# Designing a nanobody against a Cryobacterium single-stranded DNA-binding protein

The target is single-stranded DNA-binding protein from Cryobacterium, possibly one domain of it: MTLHTQQSLSGFIASEAQQSVTENGETRFSVRIGQPHFRREDNGSFTVLEPTFHDLVAYRATADRALTRFAKGDSFIAEGYVRNFEIERDGEIIQREEFIAKKIGHDLARTNYDVDRKTRRSATGPERDASAVQQVISAEATPVRTGSSVLGI

The starting nanobody, numbered sequentially like the target, is: EVQLVESGGGLVQAGGSLRLSCAASGFTDGIFFTYWYRQAPGKEREWVAAIFSDGRIFYADSVKGRFTISRDNSKNTVYLQMNSLKPEDTAVYYCNVYLAEINEPLKQYWGQGTQVTVSS

Co-folded model of the target and the binder:
Amino acid sequence: MTLHTQQSLSGFIASEAQQSVTENGETRFSVRIGQPHFRREDNGSFTVLEPTFHDLVAYRATADRALTRFAKGDSFIAEGYVRNFEIERDGEIIQREEFIAKKIGHDLARTNYDVDRKTRRSATGPERDASAVQQVISAEATPVRTGSSVLGI
Amino acid sequence: EVQLVESGGGLVQAGGSLRLSCAASGFTDGIFFTYWYRQAPGKEREWVAAIFSDGRIFYADSVKGRFTISRDNSKNTVYLQMNSLKPEDTAVYYCNVYLAEINEPLKQYWGQGTQVTVSS
Repeated sequence: MTLHTQQSLSGFIASEAQQSVTENGETRFSVRIGQPHFRREDNGSFTVLEPTFHDLVAYRATADRALTRFAKGDSFIAEGYVRNFEIERDGEIIQREEFIAKKIGHDLARTNYDVDRKTRRSATGPERDASAVQQVISAEATPVRTGSSVLGI
Repeated sequence: EVQLVESGGGLVQAGGSLRLSCAASGFTDGIFFTYWYRQAPGKEREWVAAIFSDGRIFYADSVKGRFTISRDNSKNTVYLQMNSLKPEDTAVYYCNVYLAEINEPLKQYWGQGTQVTVSS
């Protein structure tokens, strides 16, 4: 048995997100993302190149959550695939590519956050015990943004 | 409107120090990338150092150990501390930043350049 892997993309959010709806009524999240680039020199050193900018798209539940949890400057890691397609503009055929994010999260190494690990209540009680249903605010987190919203189970 | 102001250049003796500043204003989202470049007379512009919003810092080999890049987010200013300056460091130094106004994607902006002259 071999380890199963998927294509990934990392970078930072470079624009305001755009929301739209597909033909089937599904939420679509679209945003520009940026990536730094480097050239390794023959002597083992690096030259830092200009960043490039690309489109990232998500759908359905991923889109719904991304629309309220990412802002310009946020570092991310996504799992998905590249989609290539053509558009016509002013009589020319232009090649386009998008990364379709099946999953997206904040880059742990680049983001200060706390994980809310609320214990899921048993199926017999929708109301949590009194000690467990506080809005959890990490005292040591230096939030880059306000996007952490955790509903108790 | 986004504006970049470079300062801190001047004439200095070899072995001396200068601190360059690149201050940005007219935006809302902070500086995501800052690159320092330099261009000596008759030469192509060359990359010197970079600092990214995620804290990564990079130097060209020719300045490693002598130059230090840093950032003060409260002032939206990036600094290049240049120590142990050599005549070959003589150049116009440019900052190049990536930042955005509100509701805009990130864009590249260039400063006007600041002259550094190192006399032997």

All structures here are predicted, and every change in binding is computed from them rather than measured.

## CDR3 and the target's E50, P51 and F53

What do L106V and Q108K, both in CDR3, do to the starting design?

Result: The variant outperforms it in silico and becomes the running best. Binder Q108 hydrogen-bonds to target E50, whereas K108 forms a salt bridge, pairing opposite charges. The smaller V106 keeps leucine's contact with target F53 but loses those with A14, including a backbone hydrogen bond. The nanobody also moves a little, and its E101 gains a salt bridge to target K72. Neither mutation can take the credit alone.

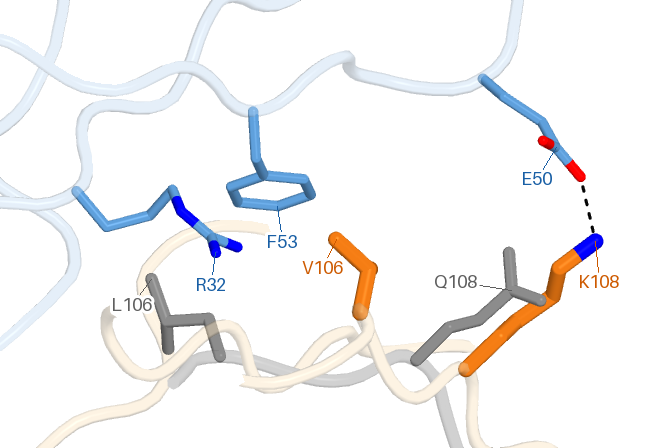
L106V and Q108K near target R32, E50 and F53, with the old binder laid onto the new pose, old side chains in gray, new ones in orange and target residues in blue. Only one of the repeated predictions is pictured each time, with dashes for its possible hydrogen bonds; a bond that most other predictions lack is treated as absent in the text.

What happens when Y98S replaces a CDR3 aromatic ring with a small polar side chain?

Result: The mutation is predicted to be neutral and is not kept. Binder Y98 rests against target P51 and F53, while serine touches only F53. Binder Y35 regains a hydrogen bond to the backbone of target L49, which may offset the loss.

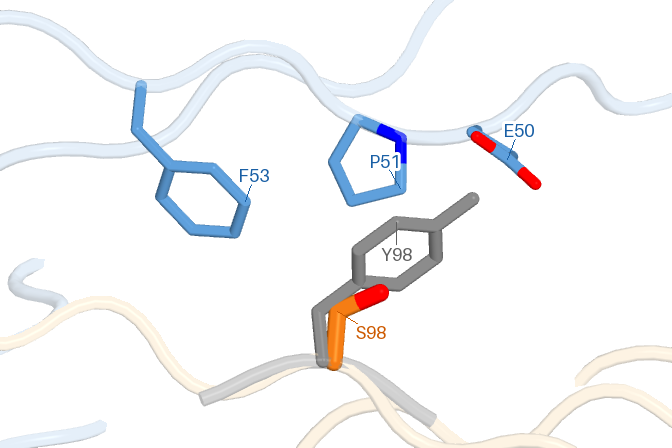
Y98S beside target E50, P51 and F53.

How does the running best respond to Y35D in CDR1 together with V106F?

Result: This variant is expected to be a much weaker binder and is dropped. Binder Y35 lies against target V48 and P51, but aspartate finds no lasting partner. The nanobody adopts a different pose, with F106 leaving target F53 for F12, P36, V48 and P51. A charge probably suits this nonpolar patch poorly, though the bulkier F106 could also be responsible.

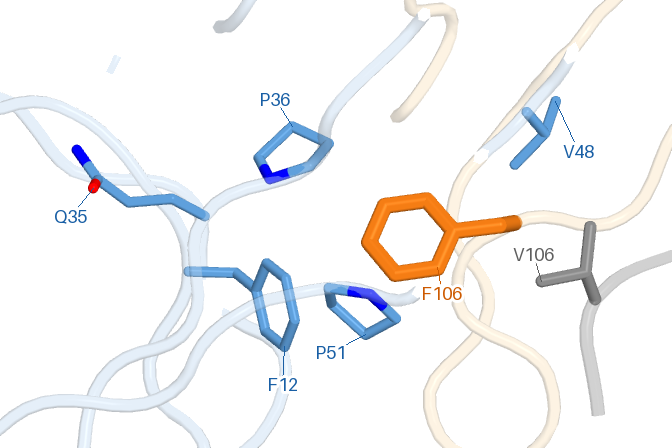
V106F among target F12, Q35, P36, V48 and P51, with the old binder laid onto the new pose.

What about a positive charge in CDR3, through Y98R?

Result: Y98R is predicted to be strongly deleterious, so tyrosine stays. Arginine forms a salt bridge with target E50 and still touches P51, but it gives up F53. As the nanobody repositions, its F32 loses target G73 and its F33 loses G34 and P36. The new charge pair apparently cannot repay the disrupted packing.

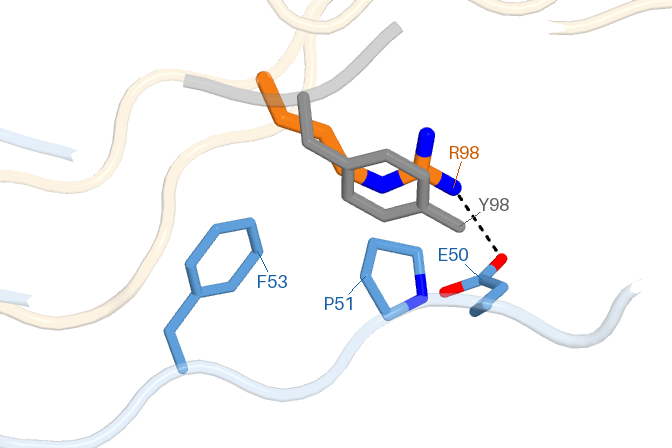
Y98R beside target E50, P51 and F53.

## The CDR2 and CDR3 loops

How does I102P, in the middle of CDR3, fare?

Result: Predicted binding is about the same, and isoleucine stays. Binder I102 sits against target Q18, S30 and V31, whereas proline makes no persistent contact. In the adjusted pose, binder E101 loses its salt bridge to target K72, while binder V106 reaches A14 and binder F52 reaches V48. These trades may roughly cancel.

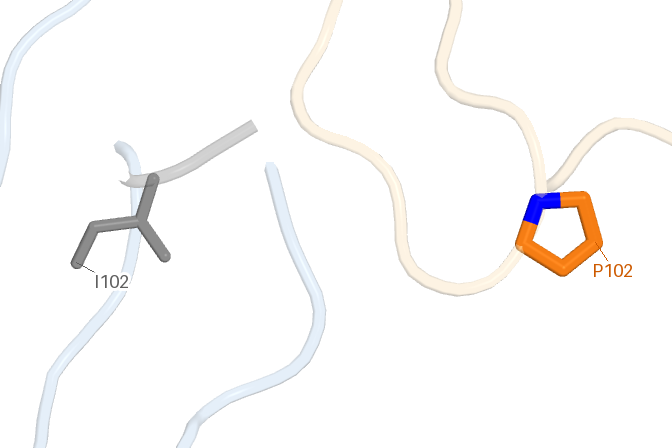
I102P with the old binder laid onto the new pose and no target residue close enough to be drawn.

What follows from removing a CDR2 hydroxyl with S53A?

Result: The mutation is neutral in silico and is not carried forward. Binder S53 only grazes target F12 and G73, and alanine settles against both. A methyl group suits an aromatic neighbor, but the added contact seems too minor to matter.

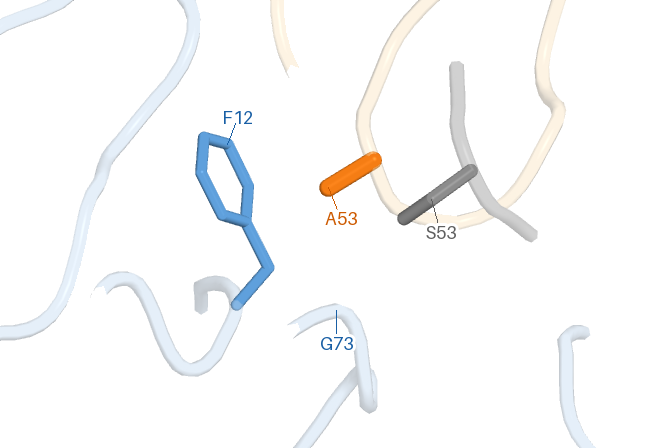
S53A next to target F12 and G73.

How does Y98L, nonpolar but not aromatic, compare with the running best?

Result: It is predicted to bind more weakly and is set aside. Leucine touches target E50 and P51 but loses tyrosine's contact with F53. The nanobody shifts, and its F33 again loses target G34 and P36. Arginine shares these losses and serine does not, suggesting that keeping F53 and the seating of CDR1 matters more than hydrophobicity at binder position 98.

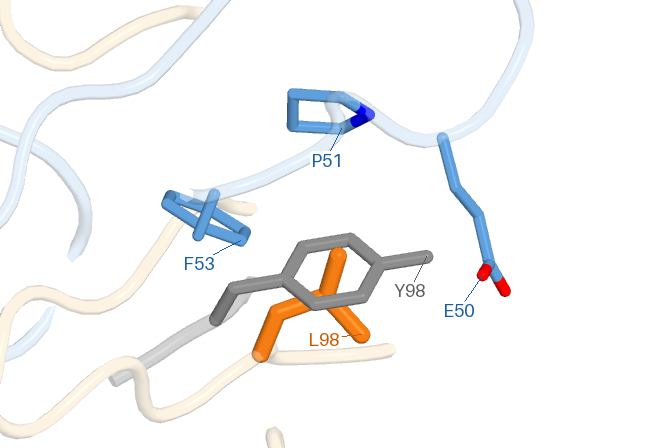
Y98L beside target E50, P51 and F53.

What does N103D do by turning a CDR3 amide into an acid?

Result: N103D is predicted to be beneficial and joins the running best. Asparagine and aspartate both hydrogen-bond to target Q18, so the direct contact does not explain the gain. Elsewhere, binder F32 gains target I13, binder Y98 gains E50 and binder E101 gains S15. The negative charge may suit the nearby target R32 and R96, although no salt bridge appears.

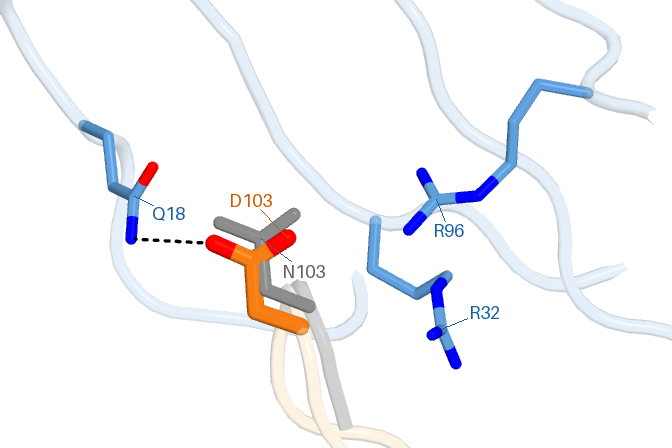
N103D near target Q18, R32 and R96.

## CDR1 and the surface around target F12

What comes of pairing F32R in CDR1 with V106Y in CDR3?

Result: The pair is expected neither to help nor to hurt, and it is not kept. Binder F32 contacts target I13, A14, K72 and G73. Its arginine replacement instead leans on target F12 and hydrogen-bonds to S75 and the backbone of G73. Binder Y106 keeps target F53 and adds F12, K72 and A14, the last with a backbone hydrogen bond. However, the nanobody shifts and its F33 loses target G34 and Q35, perhaps cancelling these gains.

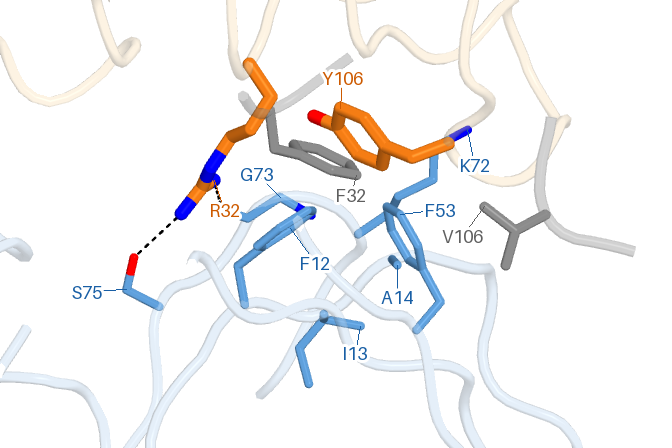
F32R and V106Y among target F12, I13, A14, F53, K72, G73 and S75.

What happens with F32Q alone, which puts an uncharged polar side chain in CDR1?

Result: This variant is predicted to bind more tightly and becomes the running best. Glutamine keeps target A14 and trades I13, K72 and G73 for F12 and F53. Binder F52 also reaches target F12, and binder D54 gains a hydrogen bond to target S75. Binder D29 loses its salt bridge to target K72 but escapes the like charge of E16. A slimmer, flexible side chain may let CDR1 and CDR2 settle more closely around target F12.

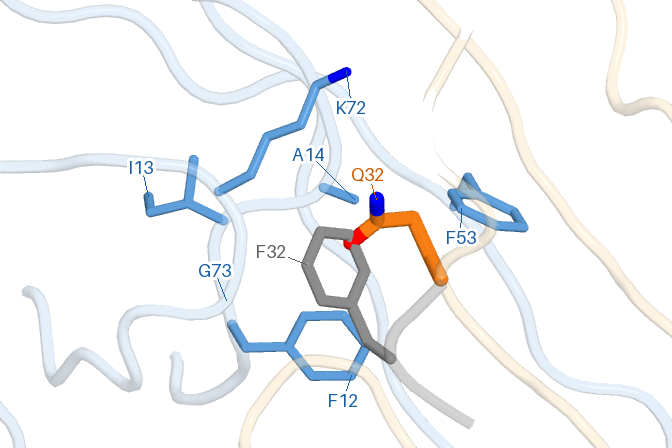
F32Q among target F12, I13, A14, F53, K72 and G73.

## CDR2 in combination with CDR3

How do S53G in CDR2 and L99D in CDR3 fare together?

Result: The variant underperforms in silico and is discarded. Binder S53 brushes target F12, I13 and G73, and glycine brushes only F12 and G73. Binder L99 lightly touches target F53, a contact that aspartate loses. Binder E101 also loses its hold on target S15 and the backbone of E16. Either a looser CDR2 or a charge near an aromatic surface could be the cause.

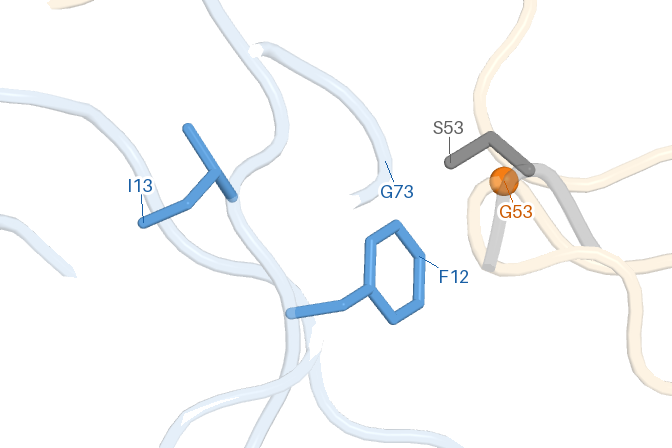
S53G near target F12, I13 and G73.

What is the effect of R56E in CDR2 combined with Y98I?

Result: Together they are expected to hurt greatly, and neither is kept. Binder R56 lies against target R110, so glutamate could in principle turn repulsion into attraction. Binder Y98 covers target E50, P51 and F53, which a short, branched isoleucine might struggle to span. No reliable binding arrangement emerges for this variant, so its contacts cannot show which mutation is responsible.

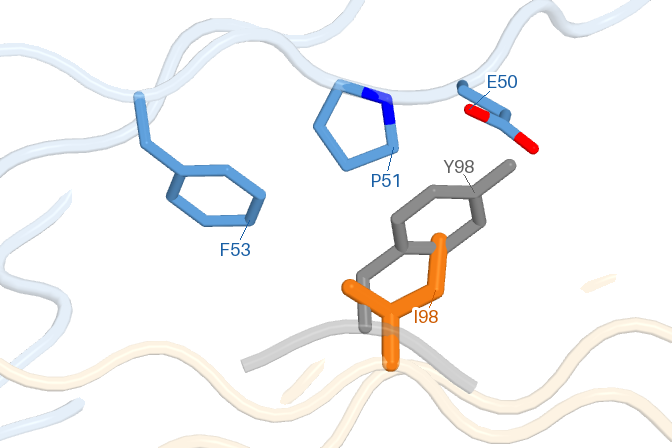
Y98I with target E50, P51 and F53.

What about S53T in CDR2 with E104G in CDR3?

Result: This variant is expected to be a weaker binder, so the running best stands. Threonine presses against target F12 and G73, which serine only skims. Binder position 104 hydrogen-bonds to target R32 through its backbone, and glycine preserves that bond. Elsewhere, binder W47 loses target T47, and binder D103 comes near the like charge of target D55. Glycine may loosen CDR3, but its effect cannot be separated from threonine's.

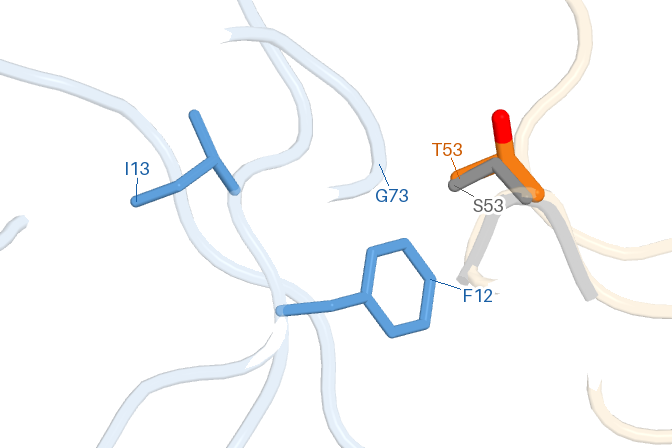
S53T near target F12, I13 and G73.

## CDR1 and the target's V48 and P51

How does the running best respond to Y35S in CDR1 with V106I in CDR3?

Result: The variant is predicted to bind far more weakly and is dropped. Serine loses tyrosine's contacts with target V48 and P51. Binder I106 keeps target F53 and adds R32, while binder Q32 and F33 both lose target F12. Removing the tyrosine ring is a plausible cause, though it is not tested alone.

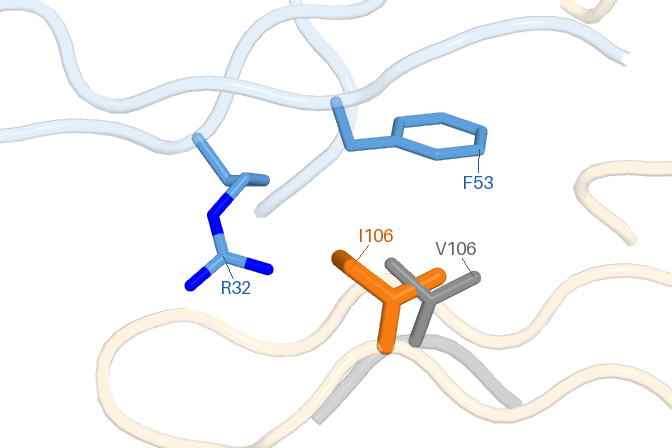
V106I next to target R32 and F53.

What do G30R and Y35W, both in CDR1, do?

Result: They are predicted to be strongly deleterious and are not kept. Binder G30 grazes target K72, while arginine finds no stable partner. Tryptophan retains tyrosine's contacts with target V48 and P51, yet binder Q32 loses F12, A14 and F53. Either the larger ring or the loss of glycine's flexibility could displace the loop.

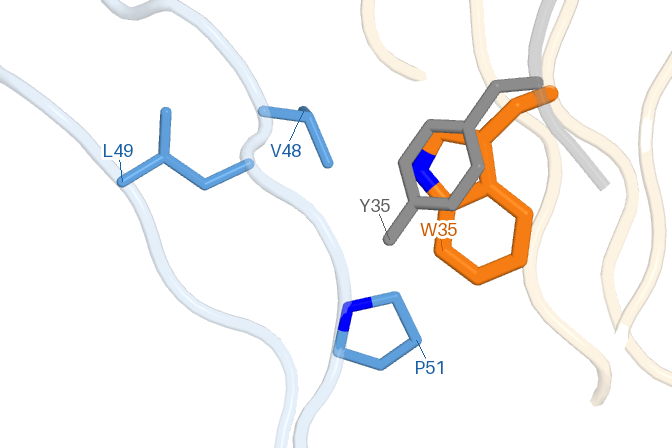
Y35W beside target V48, L49 and P51.

## The resulting interface

The best design overall carries F32Q, N103D, L106V and Q108K. It has a confidently predicted interface and is expected to bind far more tightly than the starting design.

Its sequence is: EVQLVESGGGLVQAGGSLRLSCAASGFTDGIQFTYWYRQAPGKEREWVAAIFSDGRIFYADSVKGRFTISRDNSKNTVYLQMNSLKPEDTAVYYCNVYLAEIDEPVKKYWGQGTQVTVSS

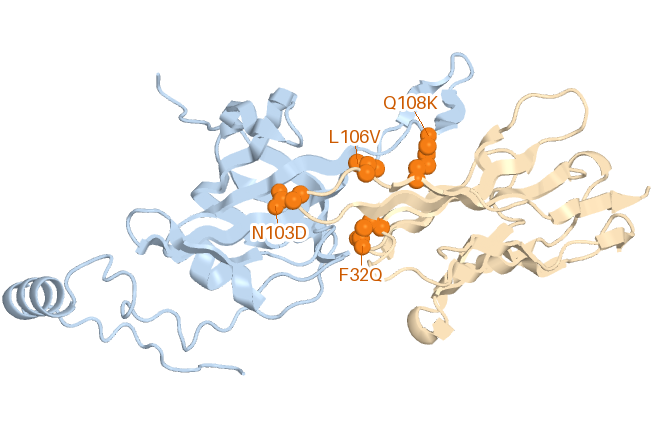
The whole final complex, with the target in pale blue, the binder in pale orange and side chains that differ from the start as orange spheres.

The predictions favor aromatic coverage of the target's nonpolar surface. Binder F33 spans target F12, P36, P51 and F53, while binder Y35 covers V48 and P51. Binder W47 lies along target F46 to V48, and binder F52 and F58 meet F38. Tyrosine is the safest choice at binder position 35, since every variant replacing it fares far worse in silico, though always alongside another mutation. At binder position 98, the predictions favor tyrosine or serine, which both keep target F53, over leucine or arginine.

Around this core, they favor glutamine over phenylalanine at binder position 32 and aspartate over asparagine at 103. They also favor valine at 106 paired with lysine at 108, the latter facing target E50. Binder E101 supplies a matching charge for target K72, while position 53 tolerates alanine and 102 tolerates proline. The changes to avoid are those that pull CDR1 away from the target or buy a salt bridge at the expense of packing around target F53.